# A helical minibinder on the sheet and loops of THEM4

The starting design is a 66-residue minibinder that sets two helices against the strands and adjoining loops of its target, the acyl-coenzyme A thioesterase THEM4 from Synergistota.

Target sequence: MSLKVLPGTPSCFVCGDKKENSRSLELNICWDEDDEHTSISFVPDGSWCGYEGIVHGGILAAILDDAMAWAIKALDDRTYVTAKMNVTFKRPVQLHGHYSASGFLDRKEERRAYTSALIQDEDGNTCVEAKAVFVLTKAI

Starting design: DEAEKAALRKQIPKLLKLIASLTKDFEKEIKAAGSEQDKNAAERRFRVQVKWVLKRLAKVIKELAQ

Computed backbone of the complex, before any changes:
């Protein structure tokens, strides 16, 4: 089992560095070489709050997006950007709970990558699912 | 300590039911898949989901054995 820490993007809201982005969550993003997926472990705090005691869905979407983007980057070093994302919220994500996000590159075409992601709680229940289409960009 | 072990024992059937549920969802996804690529993607996600539940189950069993 080898879980490799990925470098992250310093300016990123999810996996960045607060020196570069003072609002970054500073989450560590890892790559599981055996099963070819990204992994982000996190414990939400009050600054992530949407409803009372529940993490804002938009923050969860951002985490899922970053997990998927890095699942592409781990296998293809070119730059892709999110074109479309569908997110299904199945169970609330609670403040102070322990969660893991996993991102997957499902298939890739010449200029498009199709991805999926999920957030699981400590017991393995799926709390949130996502699917996305990323497109290769020239400018970044 | 005995209250802790009783709570841990209750987790085993819940985790087994979760694996059964994941298997059922996987079967439906495979039957609905339109391509081999979609089937392979579903299999990878299923493997990762089950691996997570099995790790939790192993930890519960290890704690009960102490």
């Amino acid at each position: 089992m080898s879980l490799k820490v990925l470098p992250g993007t310093p300016s990123c809201f999810v996996c960045g560095d607060k020196k570069e982005n003072s609002r970054s969550l500073e989450l560590n993003i890892c790559w599981d070489e055996d099963d070819e997926h990204t992994s982000i472990s996190f414990v939400p705090d009050g600054s992530w709050c949407g409803y009372e005691g529940i993490v804002h869905g938009g923050i969860l979407a951002a985490i899922l997006d970053d997990a998927m983007a890095w699942a592409i980057k781990a296998l293809d070093d070119r730059t892709y950007v999110t074109a479309k994302m569908n997110v299904t919220f199945k169970r609330p994500v609670q403040l102070h709970g322990h969660y893991s996000a996993s991102g997957f590159l499902d298939r890739k075409e010449e200029r498009r990558a199709y991805t999926s992601a999920l957030i699981q709680d400590e017991d393995g229940n799926t709390c949130v699912e996502a699917k996305a289409v990323f497109v290769l960009t020239k400018a970044i | 300590d005995e209250a802790e072990k009783a709570a841990l024992r209750k987790q085993i059937p819940k985790l087994l039911k979760l694996i059964a549920s994941l298997t059922k969802d996987f079967e439906k996804e495979i039957k609905a898949a339109g391509s081999e690529q979609d089937k392979n993607a579903a299999e990878r996600r299923f493997r990762v989901q089950v691996k997570w539940v099995l790790k939790r189950l192993a930890k519960v069993i290890k704690e009960l054995a102490q």

Helix 2 supplies most of the interface. Near its start, binder Q37 and A41 rest against target R107 and D106. In the middle, binder R44, R45 and V48 gather around target F104, while binder Q49 reaches target L118 and T126. Binder R47 and K51 form salt bridges with target D35, and binder W52 lies against target S100 and Q120. The target's D123–N125 loop meets binder V53 and R56, along with L18 from helix 1.

All structures and binding outcomes here are computational estimates, and none has been measured. Each mutant is compared with the baseline, the best design up to that point, and mutations always refer to the binder.

## Helix 1 and the acidic loops

I30V ranks about the same as the starting design, which remains the baseline. Neither isoleucine nor the shorter valine makes steady contact with the target from this position. Binder R44 picks up a contact with target E36, with no evident benefit.

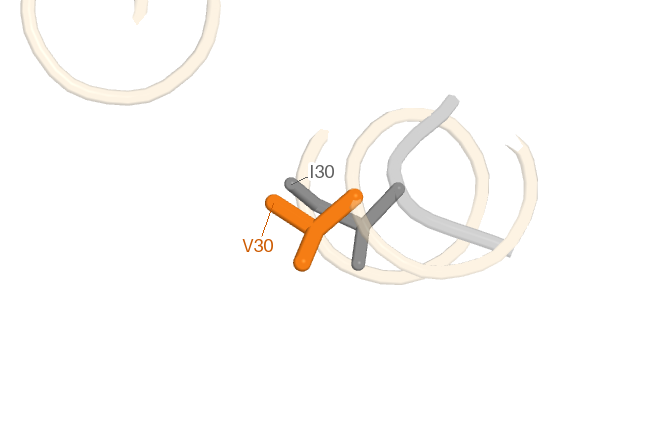
I30V, with the old side chain in gray and the new one in orange; target residues, blue in close-ups, are too distant to appear here. Here and below, any dashes link polar atoms that lie close in one sampled model; only those that persist from model to model count as bonds in the text.

R56S also ranks level with the baseline and is not kept. Arginine forms a salt bridge with target D123, whereas serine simply rests against it. That charge pair therefore seems dispensable in this design.

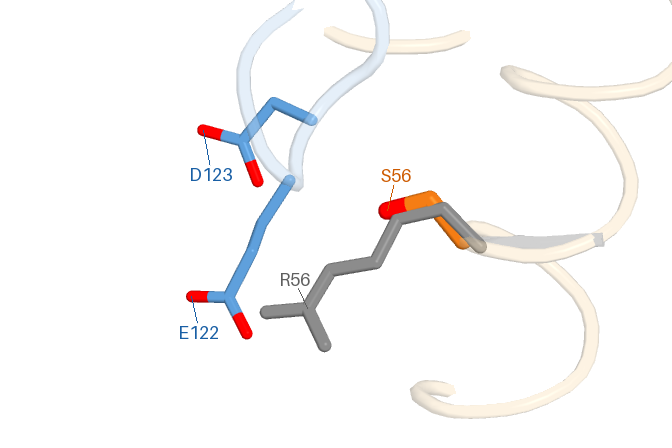
R56S beside target E122 and D123.

L18Y ranks far worse. Leucine fits against target G124 and N125, but with tyrosine the binder cannot be placed with confidence. Glycine lets a neighbor come close to the backbone, so there may be too little room for an aromatic ring.

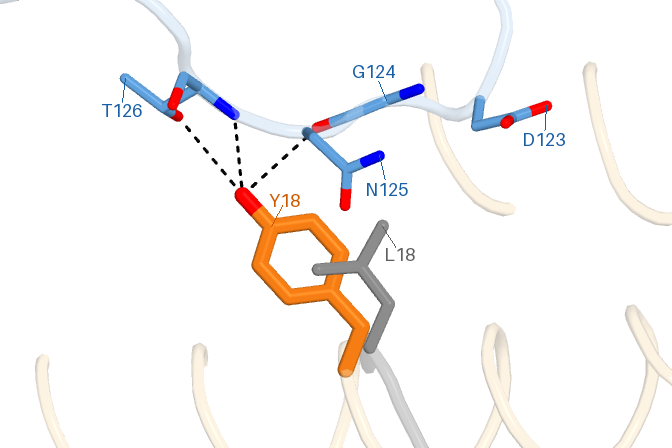
L18Y beside target D123, G124, N125 and T126.

With R47H, the design ranks worse. The salt bridge to target D35 becomes a hydrogen bond, and binder W52 gains a contact with target E122. Histidine is shorter than arginine and mostly neutral, which plausibly makes it a poorer partner for the aspartate.

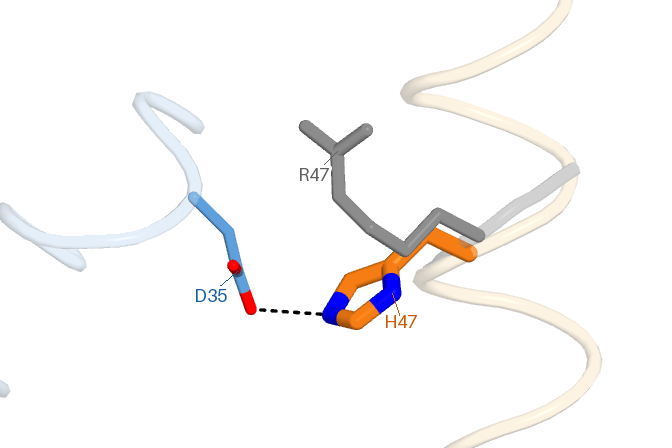
R47H next to target D35.

## Helix 2 across the sheet

The mutant combining R44A, Q49Y and K55M ranks far worse. In the baseline, binder R44 lies on target F104 and hydrogen bonds to the L105 backbone, binder Q49 meets target L118 and T126, and binder K55 only grazes target M1. No reliable pose emerges for the mutant. Removing the arginine and glutamine hydrogen bonds could be costly, but the mutations cannot be judged separately.

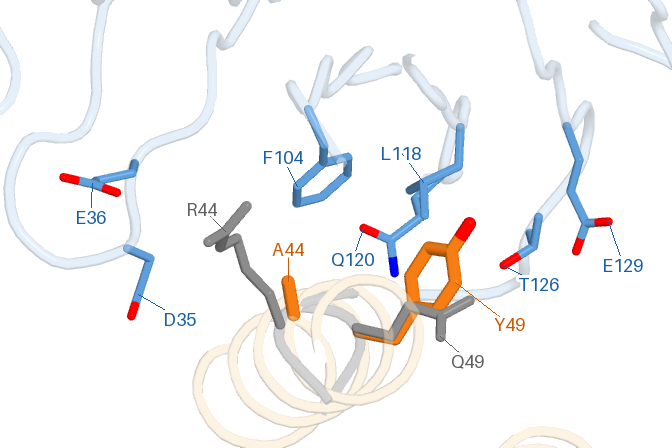
Q49Y and R44A laid onto the earlier design's pose, with target residues including F104, L118 and T126.

Together, R45Y, W52Y and V53N rank far worse. The original arginine is well connected: it touches target F104, hydrogen bonds to S116 and forms a salt bridge with D106, which tyrosine cannot reproduce. The other mutations alter the side chains facing target Q120 and G124. With the mutant's placement uncertain, the lost charge is only one candidate explanation.

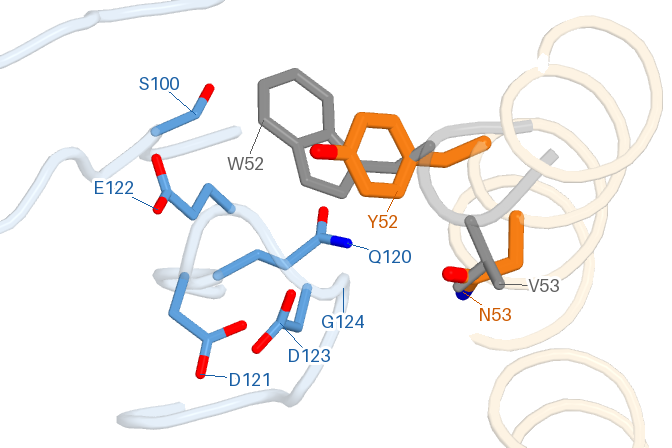
W52Y and V53N near target S100 and the stretch from Q120 to G124.

L15K, R45V and R47E likewise give a mutant that ranks far worse. Binder L15 only brushes target D123, but the arginines pair with target D106 and D35. Valine removes one positive charge and glutamate reverses the other, which would be expected to suit this acidic surface poorly. There is no dependable pose to confirm that reading.

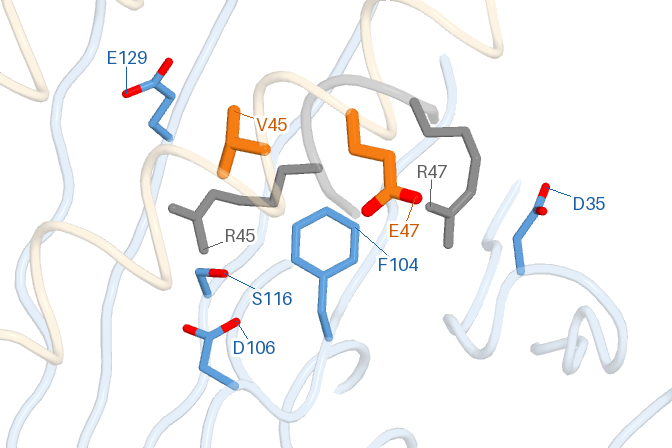
R45V and R47E with target residues including D35, F104 and D106.

The combination of L18T, A41H and R45I ranks worse. Threonine hydrogen bonds to the backbone of target D123, and histidine to target D106. Isoleucine touches target F104 and L118 but gives up arginine's polar links to D106 and S116. Binder Q37, V53 and R56 also lose contacts, so the new hydrogen bonds apparently fail to offset losses spread along helix 2.

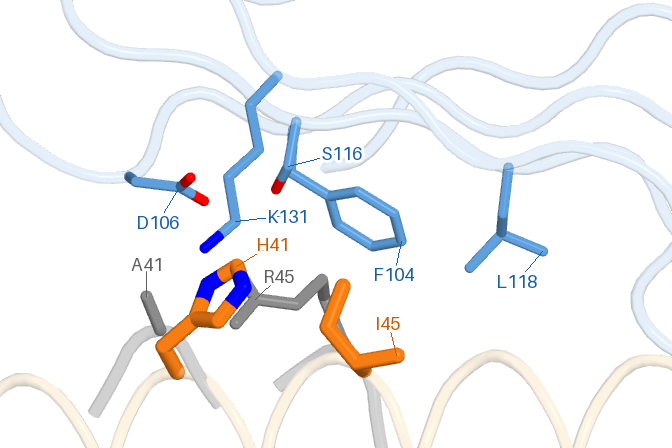
R45I and A41H with target F104, D106, S116, L118 and K131.

W52A ranks better and becomes the baseline. Tryptophan lies against target S100 and Q120, while alanine hardly reaches Q120 and G124. Binder K51 also loses a salt bridge to target D32, so the contacts alone do not explain the gain. One possibility is that the helix settles more comfortably without a bulky ring over this polar patch.

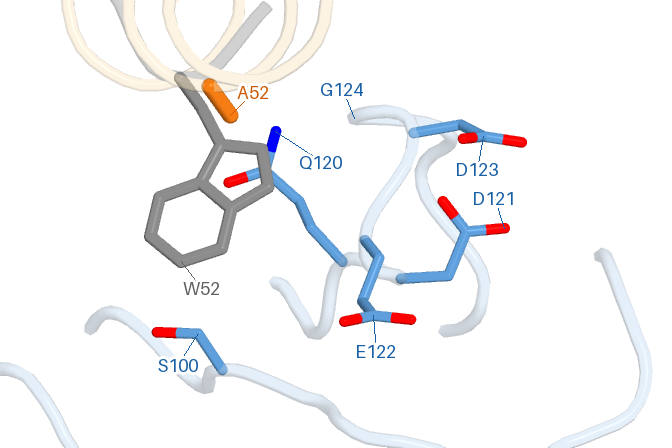
W52A near target S100 and the stretch from Q120 to G124.

Added to that baseline, D38L, Q49Y and R56H rank far worse. Leucine gains contact with target R107. Tyrosine still touches target L118 but lacks glutamine's hydrogen bond to T126, and histidine trades the salt bridge with target D123 for a hydrogen bond. Binder L18 also leaves target N125. Since R56S was tolerated earlier, Q49Y is a reasonable suspect, though it is not tested alone.

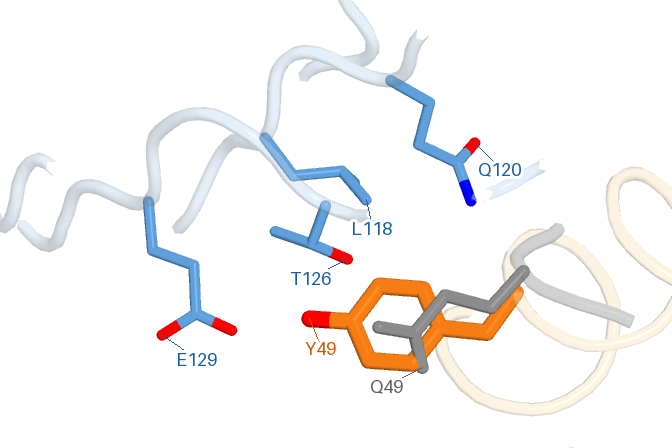
Q49Y among target L118, Q120, T126 and E129.

A mutant carrying D38I, R44A and V48I ranks far worse. Binder D38 is peripheral in the baseline, whereas R44 and V48 both sit on target F104, with the valine also touching target H37. The mutant has no trustworthy pose. Both mutants containing R44A fare badly, which suggests a role for the arginine without isolating it.

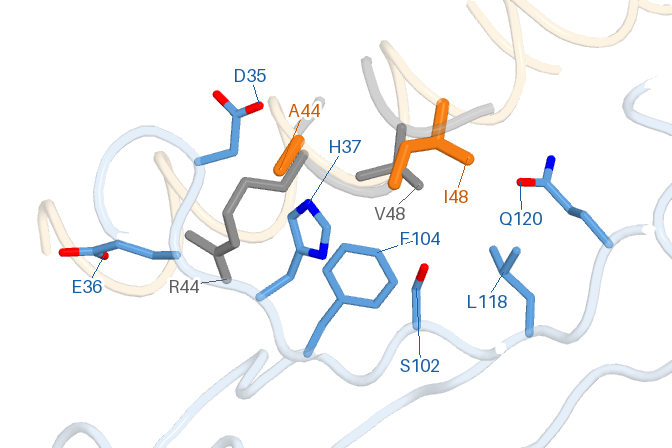
V48I and R44A with target residues including H37, S102 and F104.

Q37R, R45I and V53Y together rank far worse. Binder R37 brings a positive charge close to target R107, while I45 loses the hold on target F104 and D106 and the hydrogen bond to S116. Tyrosine adds a hydrogen bond to target N125, but binder L18 loses its contact there. Repulsion and a less engaged center may both contribute.

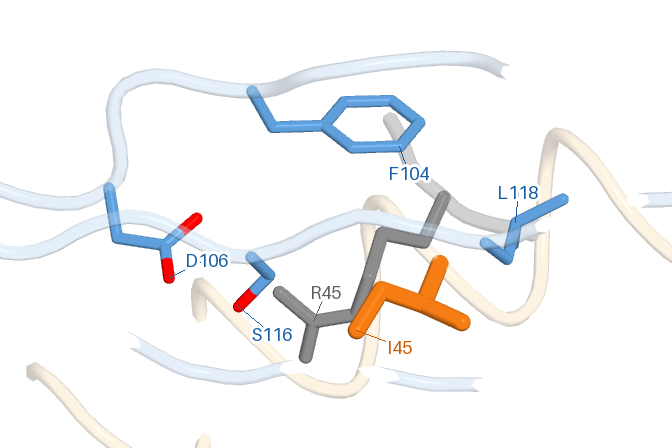
R45I facing target F104, D106, S116 and L118.

## The D123–T126 loop and the R107 edge

On its own, V53N ranks worse. Valine rests on target G124, whereas asparagine leaves that contact and only skims D123. A compact nonpolar side chain appears to suit the exposed glycine better than an amide that finds no hydrogen bond partner.

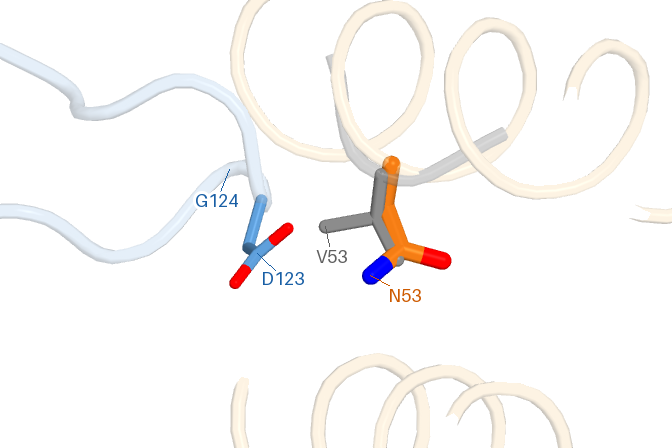
V53N beside target D123 and G124.

With Q11K, T23I and Q37E, the mutant ranks better, and all three mutations join W52A in the baseline. Lysine turns a marginal contact with target D123 into a salt bridge. Binder position 23 has no steady target contact before or after. Glutamate lies against target R107 as glutamine did, with a complementary charge but no salt bridge. The lysine offers the most direct explanation, although the credit cannot be divided.

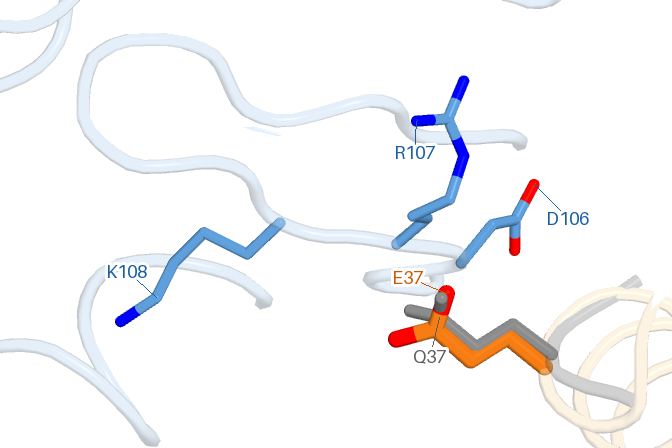
Q37E near target D106, R107 and K108.

L22Y, E37Q and R56S rank better as a set and are carried forward. Where leucine made no steady contact, tyrosine hydrogen bonds to the backbone of target G124 and T126, and to the T126 side chain. The restored glutamine still touches target R107, and serine replaces the salt bridge to target D123 with a hydrogen bond. Tyrosine's reach and hydroxyl are a plausible source of the gain, since R56S alone changed little, though that was in a different background.

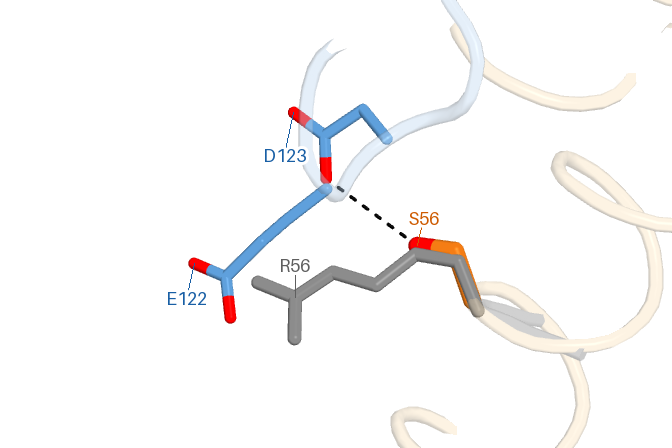
R56S with target E122 and D123.

## The center of the site and its flanks

Against this baseline, L15M, R47G and Q49N rank far worse. Methionine loses leucine's contact with target D123, and glycine removes the salt bridge to target D35. The shorter asparagine hydrogen bonds to target Q120 instead of reaching L118 and T126. Several attachments disappear at once, and glycine may also destabilize the helix.

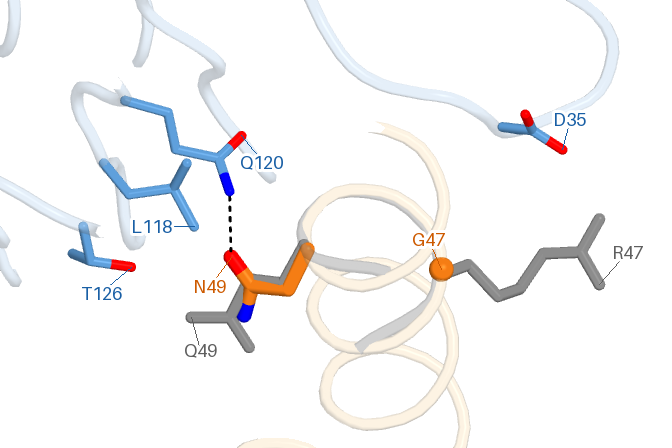
Q49N and R47G with target D35, L118, Q120 and T126.

The mutant with Y22L, D38F and V48Y ranks far worse. Phenylalanine spreads over target D106, R107 and Y114, while binder Y48 touches more of the sheet than valine did and hydrogen bonds to target S100. Meanwhile, the loop hydrogen bonds from binder Y22 vanish. Their loss may outweigh the added surface, or the large rings may disturb how the helix sits.

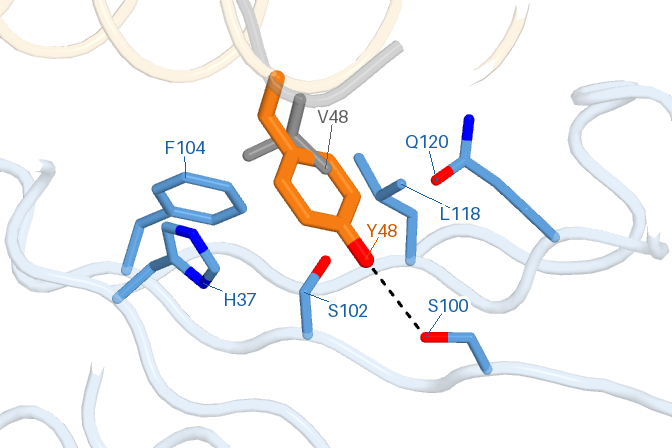
V48Y among target H37, S100, S102, F104, L118 and Q120.

R47H, V48L and V53K in combination rank far worse. They replace the side chains that meet target D35, H37, F104 and G124, and the binder's position becomes uncertain. R47H was already unfavorable alone, and longer side chains at binder positions 48 and 53 may add crowding.

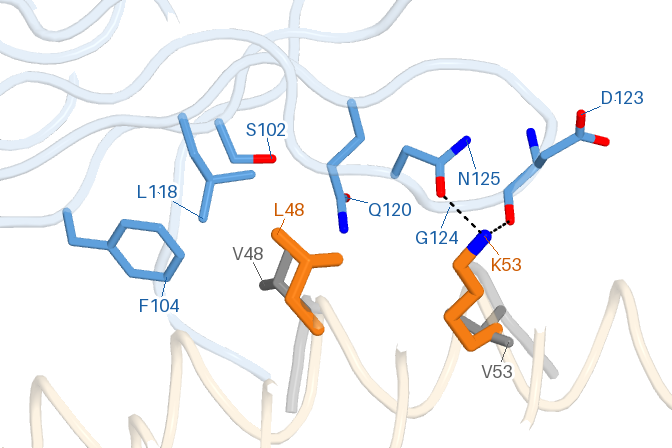
V48L and V53K with target residues including F104, L118 and G124.

## The interface as a whole

The best design carries Q11K, L22Y, T23I, W52A and R56S. It ranks far better than the starting design, and its interface is predicted with confidence.

Final design: DEAEKAALRKKIPKLLKLIASYIKDFEKEIKAAGSEQDKNAAERRFRVQVKAVLKSLAKVIKELAQ

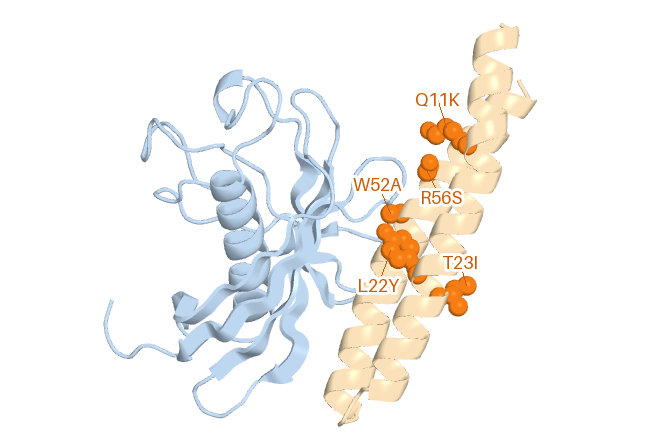
The final complex, with the target in pale blue, the binder in pale orange and side chains that differ from the start as orange spheres.

On the sheet, the predictions favor keeping binder R44, R45 and a compact V48 around target F104. Arginine suits this surface because its long stem can lie on the ring while its tip makes polar contacts, as binder R45 does with target D106 and S116. Alongside them, binder R47 supplies positive charge for target D35, and binder Q49 has the length to engage target L118 and T126. Among these binder positions, only 47 is tested alone.

At the target's D123–T126 loop, the predictions favor modest nonpolar side chains, binder L18 and V53, against the glycine, with a small alanine nearby at binder position 52. The best design also offers this loop polar partners: binder K11 and S56 for the aspartate, and binder Y22 for the backbone and threonine.

The changes to avoid, by these predictions, are a bulky ring at binder position 18, asparagine at 53, and loss of the positive charges facing target D35 and D106. Extra contacts are a poor guide on their own, since mutants that gain them while giving up established salt bridges or loop hydrogen bonds tend to rank worse.